# A minibinder against a Bacillales dUTPase: one substitution at a time

The starting design was a 70-residue minibinder that met its target, a dUTPase from Bacillales, mainly through the first and third of its own helices. All structures and effects described here were predicted computationally, and real binding may differ.

Target sequence: MNIAKLRGLQKILDNRIIKQHGLEGQNLVTNLILALQVEIAELANETRCFKHWSNKGPSERETILTEFVDGLHFILSISNQLDITIEFRCEDETEKTMVGTFNKLFYYVGEMWDTAHNYLGSKLQIADDVEIVFNLFMRLGTKHLGFAHEAIEQAYLEKNKVNHQRQDDGY

Starting design: MLTVTEQALEELAAVRKMPKADQPAPIEELLEKYRGNEMFEHFGRRFVKREARNGNEAFKRILRKYGLDR

Predicted structure:
Amino acid sequence: MNIAKLRGLQKILDNRIIKQHGLEGQNLVTNLILALQVEIAELANETRCFKHWSNKGPSERETILTEFVDGLHFILSISNQLDITIEFRCEDETEKTMVGTFNKLFYYVGEMWDTAHNYLGSKLQIADDVEIVFNLFMRLGTKHLGFAHEAIEQAYLEKNKVNHQRQDDGY
Amino acid sequence: MLTVTEQALEELAAVRKMPKADQPAPIEELLEKYRGNEMFEHFGRRFVKREARNGNEAFKRILRKYGLDR
Repeated sequence: MNIAKLRGLQKILDNRIIKQHGLEGQNLVTNLILALQVEIAELANETRCFKHWSNKGPSERETILTEFVDGLHFILSISNQLDITIEFRCEDETEKTMVGTFNKLFYYVGEMWDTAHNYLGSKLQIADDVEIVFNLFMRLGTKHLGFAHEAIEQAYLEKNKVNHQRQDDGY
Repeated sequence: MLTVTEQALEELAAVRKMPKADQPAPIEELLEKYRGNEMFEHFGRRFVKREARNGNEAFKRILRKYGLDR
């Protein structure tokens, strides 16, 4: 999977949204971090991994993959807003359970918010935080959810096309 | 010209780019070098805790040695 390509595609869409809504020059990082948390929660809801009180199984694989790439969208948007690069790392920070990994992901997003809010001038540190969130999120997708990088990339490309169409339609 | 804090954070970031097996010794050196620097101690502690939490035995030892597990 080519992260630089996806960041570039996301930047084109993000710039389009910024222009269309008159948001030029605004710091959108805090909004994007909240949006990322919402998408992580939506993904967890589709897996139903935490619902020990219910017999209902997870949503269809396509639905789960769609929610996954919505989260990826916001991670890429955050990296672009901060003008940082992110790379794959070899470390696997997942927990033994999917629920554990979701909780760890929320913890790391909280650390990312803390850096962005209280230590914004520490660009090297915020870059590190974003990269850690990205890698844990991708490992959630590949290890716990069983998606190949190629499937994630393809689903991202499809969603990016849909998002551009929504802007064409005045969304 | 970098401030002491800016230099500390640059050195920490450089360690993160090293192979994981090579990171423990430089981290200990930085913990000693920048003892009392509040910004370094904040992010250095976070770095060590993340690595220890991920099962790295060298970083678990560092976490205990420097009392970073509070």

Residues numbered up to 70 here are the binder's, and all higher numbers are the target's. Helix 3 ran along a largely helical, acid-rich surface, from Tyr119 past Glu111 and Asp129 to Lys104 and the loop residue Glu93. Helix 1 lay against Leu124 and Asp128, while Lys20 of helix 2 touched Glu91. Each variant was made from the best design so far, called the working design, and compared with it.

## Along helix 3

R45K replaced an arginine that had no persistent contact with the target. Predicted affinity was essentially unchanged, and Arg45 stayed. The lysine found no partner either, as might be expected of a charge-preserving swap outside the contact surface.

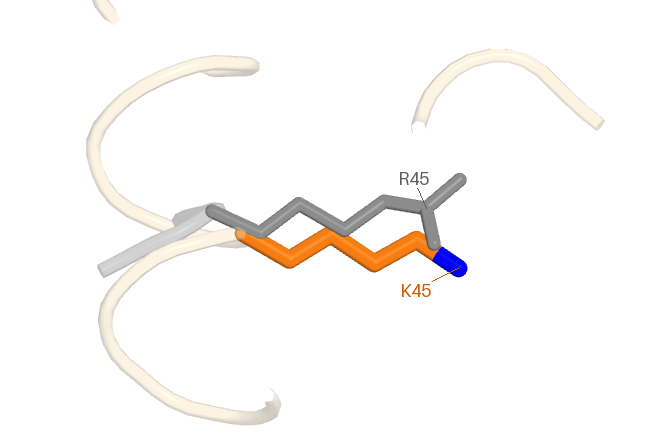
R45K, with the old side chain in gray and the new one in orange; target residues, blue in the other close-ups, are too distant to appear. Here and below, any dashes link polar atoms that lie close in one sampled model; the text goes by what most predictions agree on, which may be fewer bonds.

F43L changed a phenylalanine that rested against Thr115, Tyr119 and Gln125. It was predicted to weaken binding and was dropped. The variant could not be placed reliably on the target. Leucine is also hydrophobic, but probably cannot cover this patch as a broad, flat ring does.

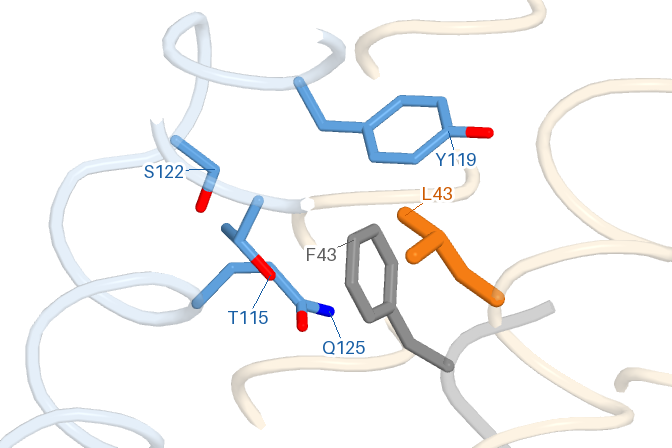
F43L beside the target's Thr115, Tyr119, Ser122 and Gln125.

Arg50, replaced in R50K, lay against Tyr108 and Ile132 and formed salt bridges with Glu111, Asp128 and Asp129. Computed binding went down, so arginine stayed. The variant's position was uncertain. Lysine keeps the charge, but its single amino group is presumably less able than a guanidinium to engage several carboxylates.

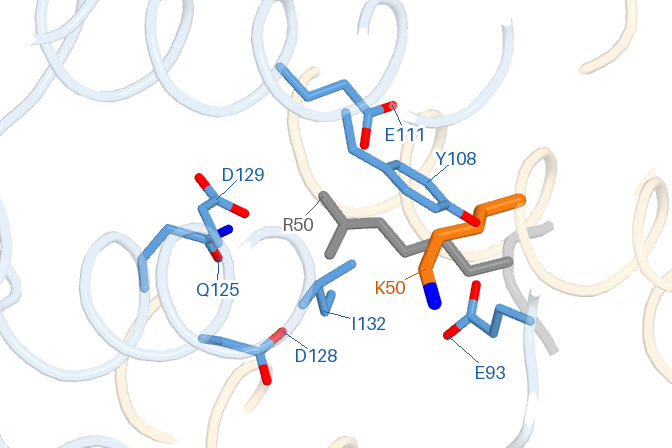
R50K among target residues including Tyr108, Glu111, Asp128, Asp129 and Ile132.

R46E reversed the charge of an arginine that paired with Glu111, Asp114 and Asp129 and hydrogen-bonded to Thr115. Predicted affinity fell sharply, and the variant was discarded. No dependable binding geometry emerged, plausibly because glutamate both removed the salt bridges and faced repulsion from the acids.

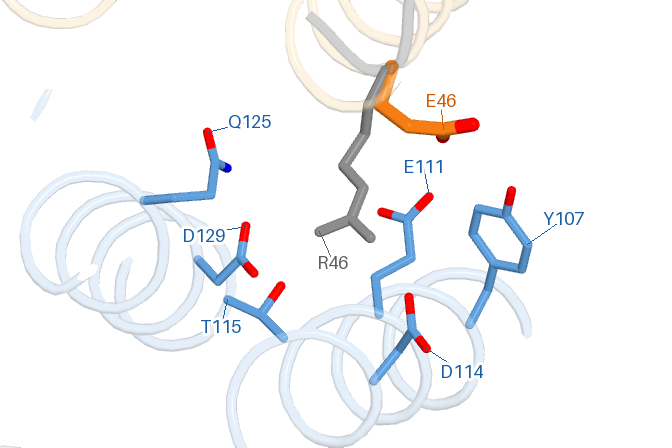
R46E, overlaid on the working design's pose, near Glu111, Asp114, Thr115 and Asp129.

R46L put a neutral, hydrophobic side chain in place of the same salt-bridging arginine. The modelled interaction got much weaker, again without a well-defined complex, and Arg46 remained. Since leucine carries no repelling charge, the two variants together suggest that losing arginine's polar contacts was costly in itself.

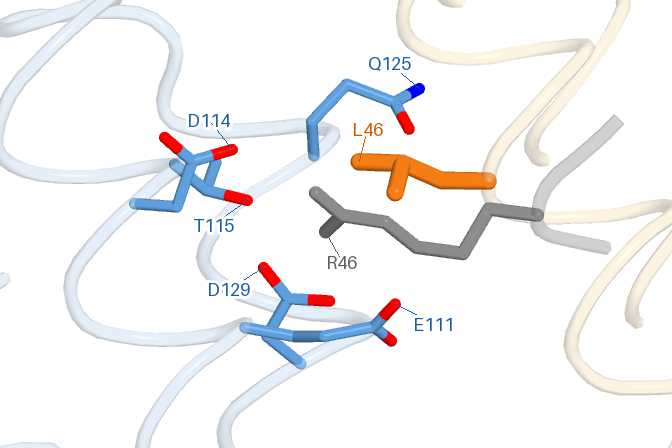
R46L near the target's Glu111, Asp114, Thr115 and Asp129.

Farther along, N54Y replaced an asparagine that hydrogen-bonded to both Glu93 and Lys104. Predicted affinity decreased, and the substitution was not kept. The binder's placement became unclear. Asparagine's compact amide can donate to an acid and accept from a base, a fit that bulky tyrosine probably could not reproduce.

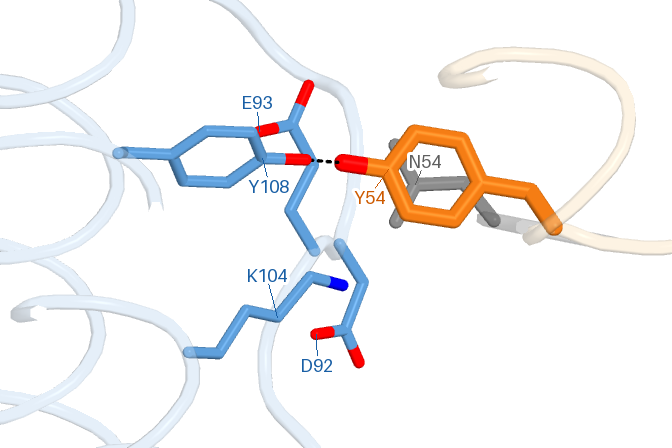
N54Y near the target's Asp92, Glu93, Lys104 and Tyr108.

R53D reversed the charge of a residue that only grazed Tyr107 and Tyr108. Computed binding held about level, and the working design kept Arg53. The aspartate made no lasting contact, and Arg50 lost its salt bridge to Asp128. Position 53 was apparently peripheral enough to tolerate an acid.

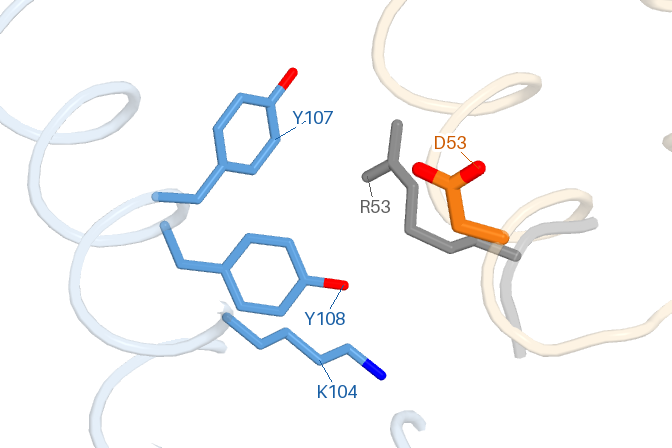
R53D near the target's Lys104, Tyr107 and Tyr108.

## Helix 1 and the patch around Tyr119 and Gln125

On helix 1, Arg16 formed a salt bridge with Asp128 but also sat near the like-charged Arg89. R16D was predicted to weaken binding greatly and was set aside. The complex had no clear predicted arrangement. Any attraction to Arg89 was probably outweighed by losing the long, positive side chain that paired with Asp128.

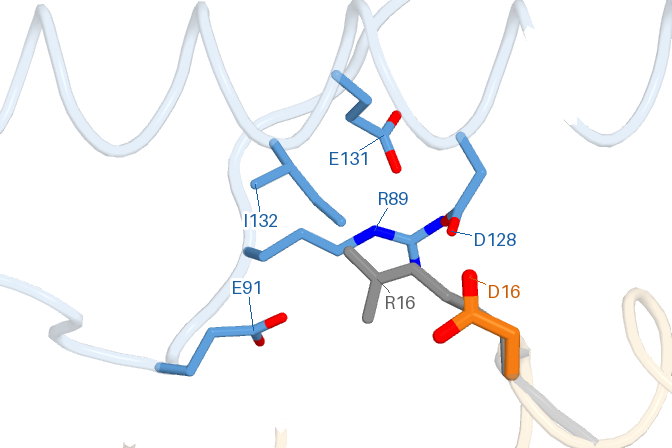
R16D, overlaid on the working design's pose, near Arg89, Glu91, Asp128, Glu131 and Ile132.

M39E changed a helix 3 methionine that leaned on Tyr119. Predicted affinity rose, and this variant became the working design. Glu39 still lay against the tyrosine, while His42 gained a hydrogen bond to it and Leu9 came to rest on Gln125. Glutamate may have been long enough to preserve the contact while better suiting a polar edge, though the new contacts arose elsewhere.

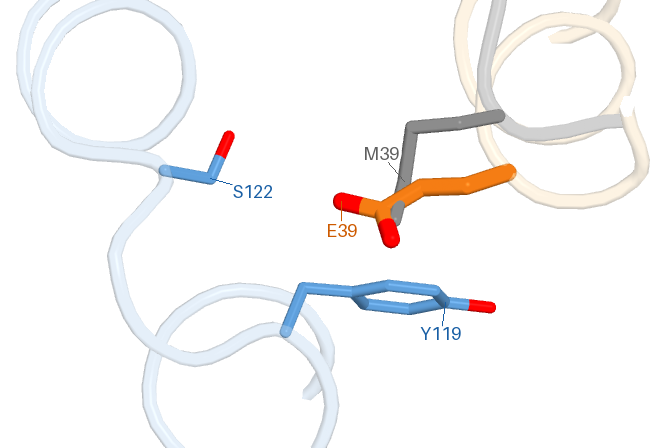
M39E beside the target's Tyr119 and Ser122.

L9F enlarged that helix 1 leucine, which now touched Gln125 and shared a backbone hydrogen bond with it. Computed binding dropped steeply, so the variant was abandoned. Phe9 merely brushed Ser122, Leu124 and Gln125, and Ala13 lost contact with Leu124. The ring may have been too bulky for helix 1 to sit closely.

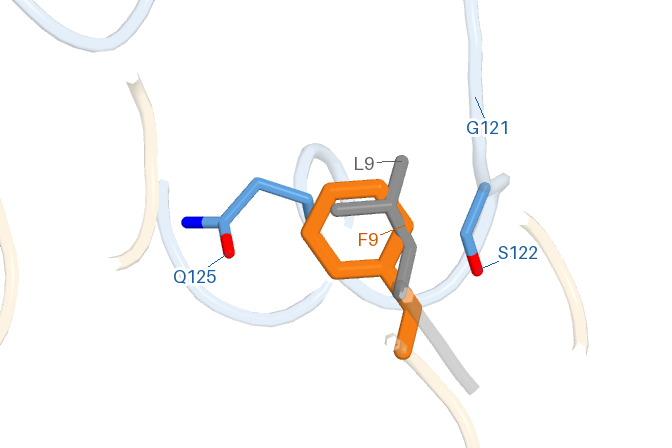
L9F near the target's Gly121, Ser122 and Gln125.

L9N exchanged the same leucine beside Gln125 for a polar residue of similar size. The modelled interaction got stronger, and Asn9 joined Glu39 in the working design. Asn9 hydrogen-bonded to Gln125, and Glu39 to Ser122, although the His42–Tyr119 hydrogen bond and Arg46–Asp114 salt bridge disappeared. A compact amide seems a good partner for the target's glutamine.

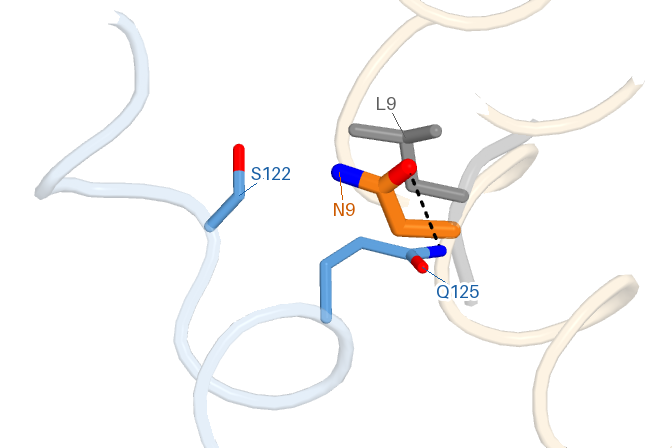
L9N beside the target's Ser122 and Gln125.

E39D shortened the glutamate that touched Tyr119 and now reached Ser122. Predicted affinity fell, and Glu39 was retained. Aspartate still met Tyr119 but made no hydrogen bond to Ser122, which Phe43 now touched. With the charge unchanged, reach was the likely difference.

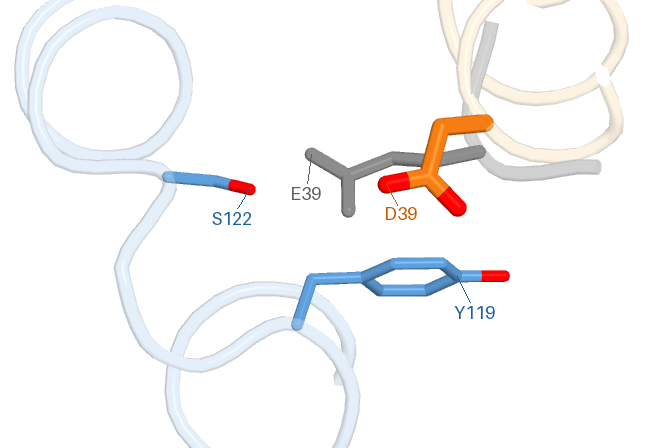
E39D beside the target's Tyr119 and Ser122.

## The rim at Glu93 and Lys104

N54D turned the amide that hydrogen-bonded to Glu93 and Lys104 into a carboxylate. Computed binding went down, and asparagine stayed. Asp54 formed a salt bridge with Lys104, but sat close to the negative Glu93 and Glu95. Like the tyrosine tried earlier, it probably suited this mixed-charge site less well than a small, neutral amide.

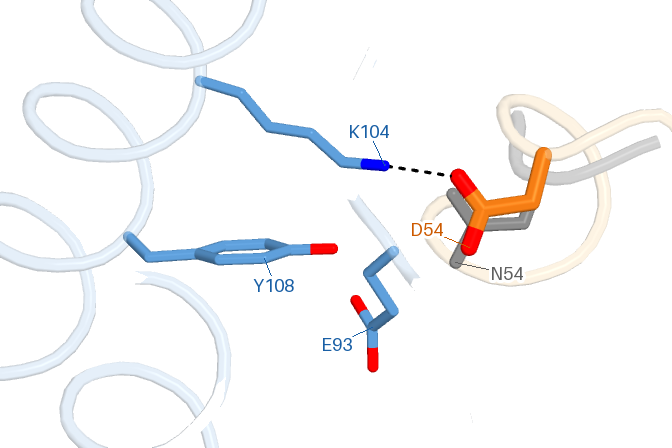
N54D near the target's Glu93, Lys104 and Tyr108.

## Helix 1 against Leu124 and Asp128

E10L replaced a glutamate lying against Leu124. Predicted affinity hardly moved, so Glu10 remained. Leucine touched the same target residue, and making this contact more hydrophobic brought no evident benefit.

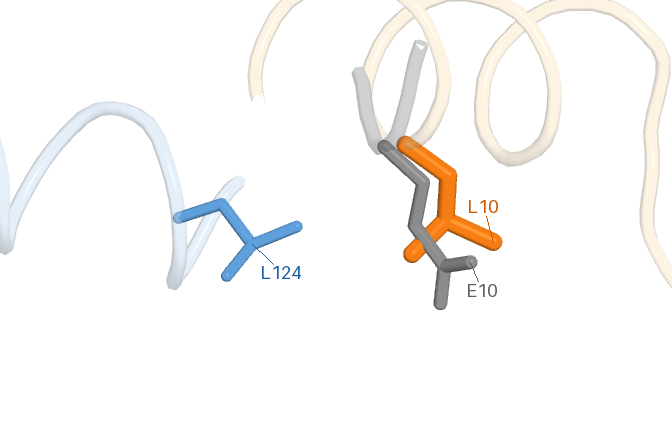
E10L beside the target's Leu124.

A13S added a hydroxyl to an alanine that also touched Leu124. It was predicted to strengthen binding, and Ser13 entered the working design. The serine hydrogen-bonded to Asp128, Asn9 gained a backbone hydrogen bond with Gln125, Arg16 reached Ile132, and Lys17 touched Arg89. Some polar contacts of Lys20, His42 and Arg46 were lost. A small donor facing Asp128 probably helped seat helix 1.

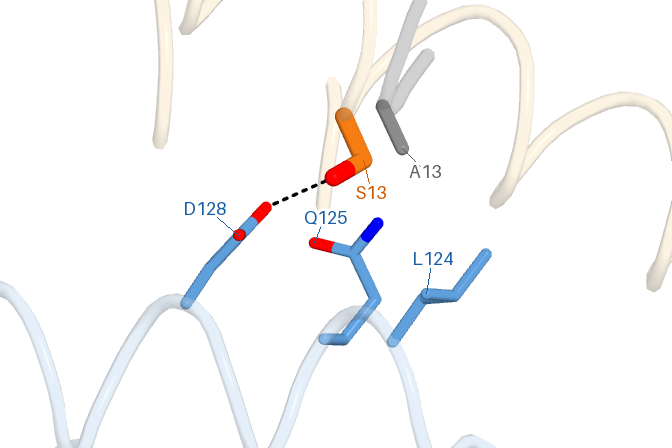
A13S near the target's Leu124, Gln125 and Asp128.

R16A trimmed away the side chain that paired with Asp128 and now lay against Ile132. The modelled interaction became far weaker, and arginine was kept. Ala16 had no stable contact, Asn9 lost its hold on Gln125, and Ser13 lost its bond to Asp128. New polar contacts from Lys20, His42 and Arg50 did not compensate. Together with R16D, this suggests that Arg16 anchored helix 1.

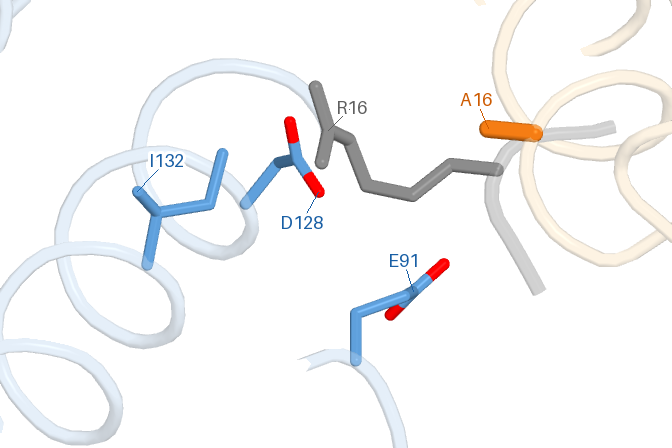
R16A near the target's Glu91, Asp128 and Ile132.

S13D replaced the hydroxyl bonded to Asp128 with a carboxylate. Predicted affinity decreased, leaving Ser13 in place. Asp13 touched Leu124 instead, and the contacts that Asn9, Arg16 and Lys17 had gained alongside serine vanished, though other hydrogen bonds formed. Aspartate normally cannot donate a hydrogen bond and probably repelled Asp128.

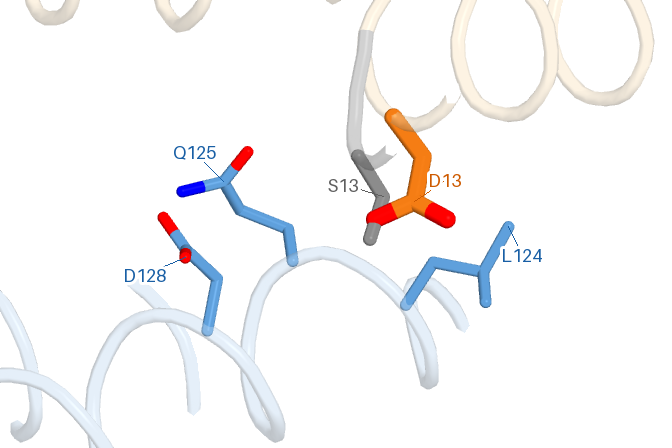
S13D near the target's Leu124, Gln125 and Asp128.

## Helix 3 against Thr115 and Tyr119

F43M put a flexible chain in place of the ring that now touched Thr115, Tyr119, Ser122 and Gln125. Computed binding fell a long way, and Phe43 stayed. Methionine reached only Gln125, and Glu39 lost its bond to Ser122, while His42 and Arg46 gained polar contacts. As with leucine, hydrophobicity without the ring's shape appeared insufficient.

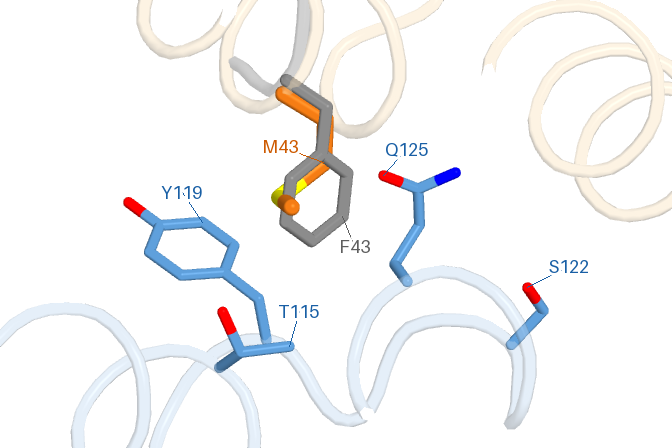
F43M beside the target's Thr115, Tyr119, Ser122 and Gln125.

## What this target wants from a binder

The best design overall carried L9N/A13S/M39E. Its predicted affinity was far higher than the starting design's, and its interface was modelled with confidence.

Final design: MLTVTEQANEELSAVRKMPKADQPAPIEELLEKYRGNEEFEHFGRRFVKREARNGNEAFKRILRKYGLDR

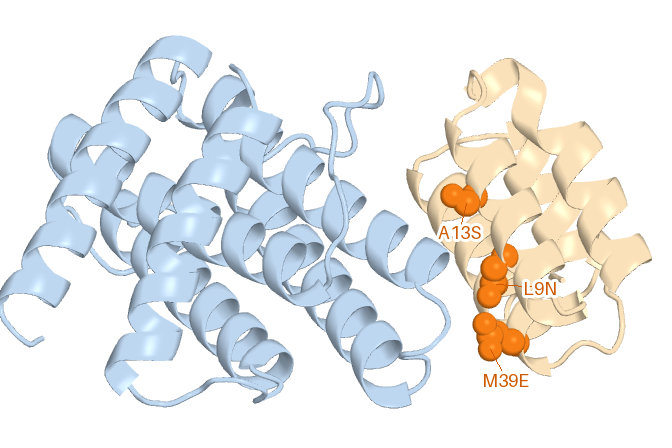
The final complex, with the target in pale blue, the binder in pale orange and the side chains that differ from the start as orange spheres.

The predictions favored three binder arginines facing the target's acids: Arg16 at Asp128, Arg46 at Asp129 and Thr115, and Arg50 at Glu111 and Asp129. They also favored the aromatic Phe43 over the patch between Thr115 and Gln125. Around this core, they preferred polar side chains of matching length: Asn9 for Gln125, Ser13 for Asp128, Glu39 for Tyr119 and Ser122, and Asn54 between Glu93 and Lys104. Positions 10, 45 and 53 each tolerated the one substitution tried.

The changes to avoid, by the same predictions, were removing those arginines (even for lysine at 50), swapping Phe43 for an aliphatic residue, adding rings at 9 or 54, shortening Glu39, and placing acids at 13, 16, 46 or 54, where they faced the target's own carboxylates.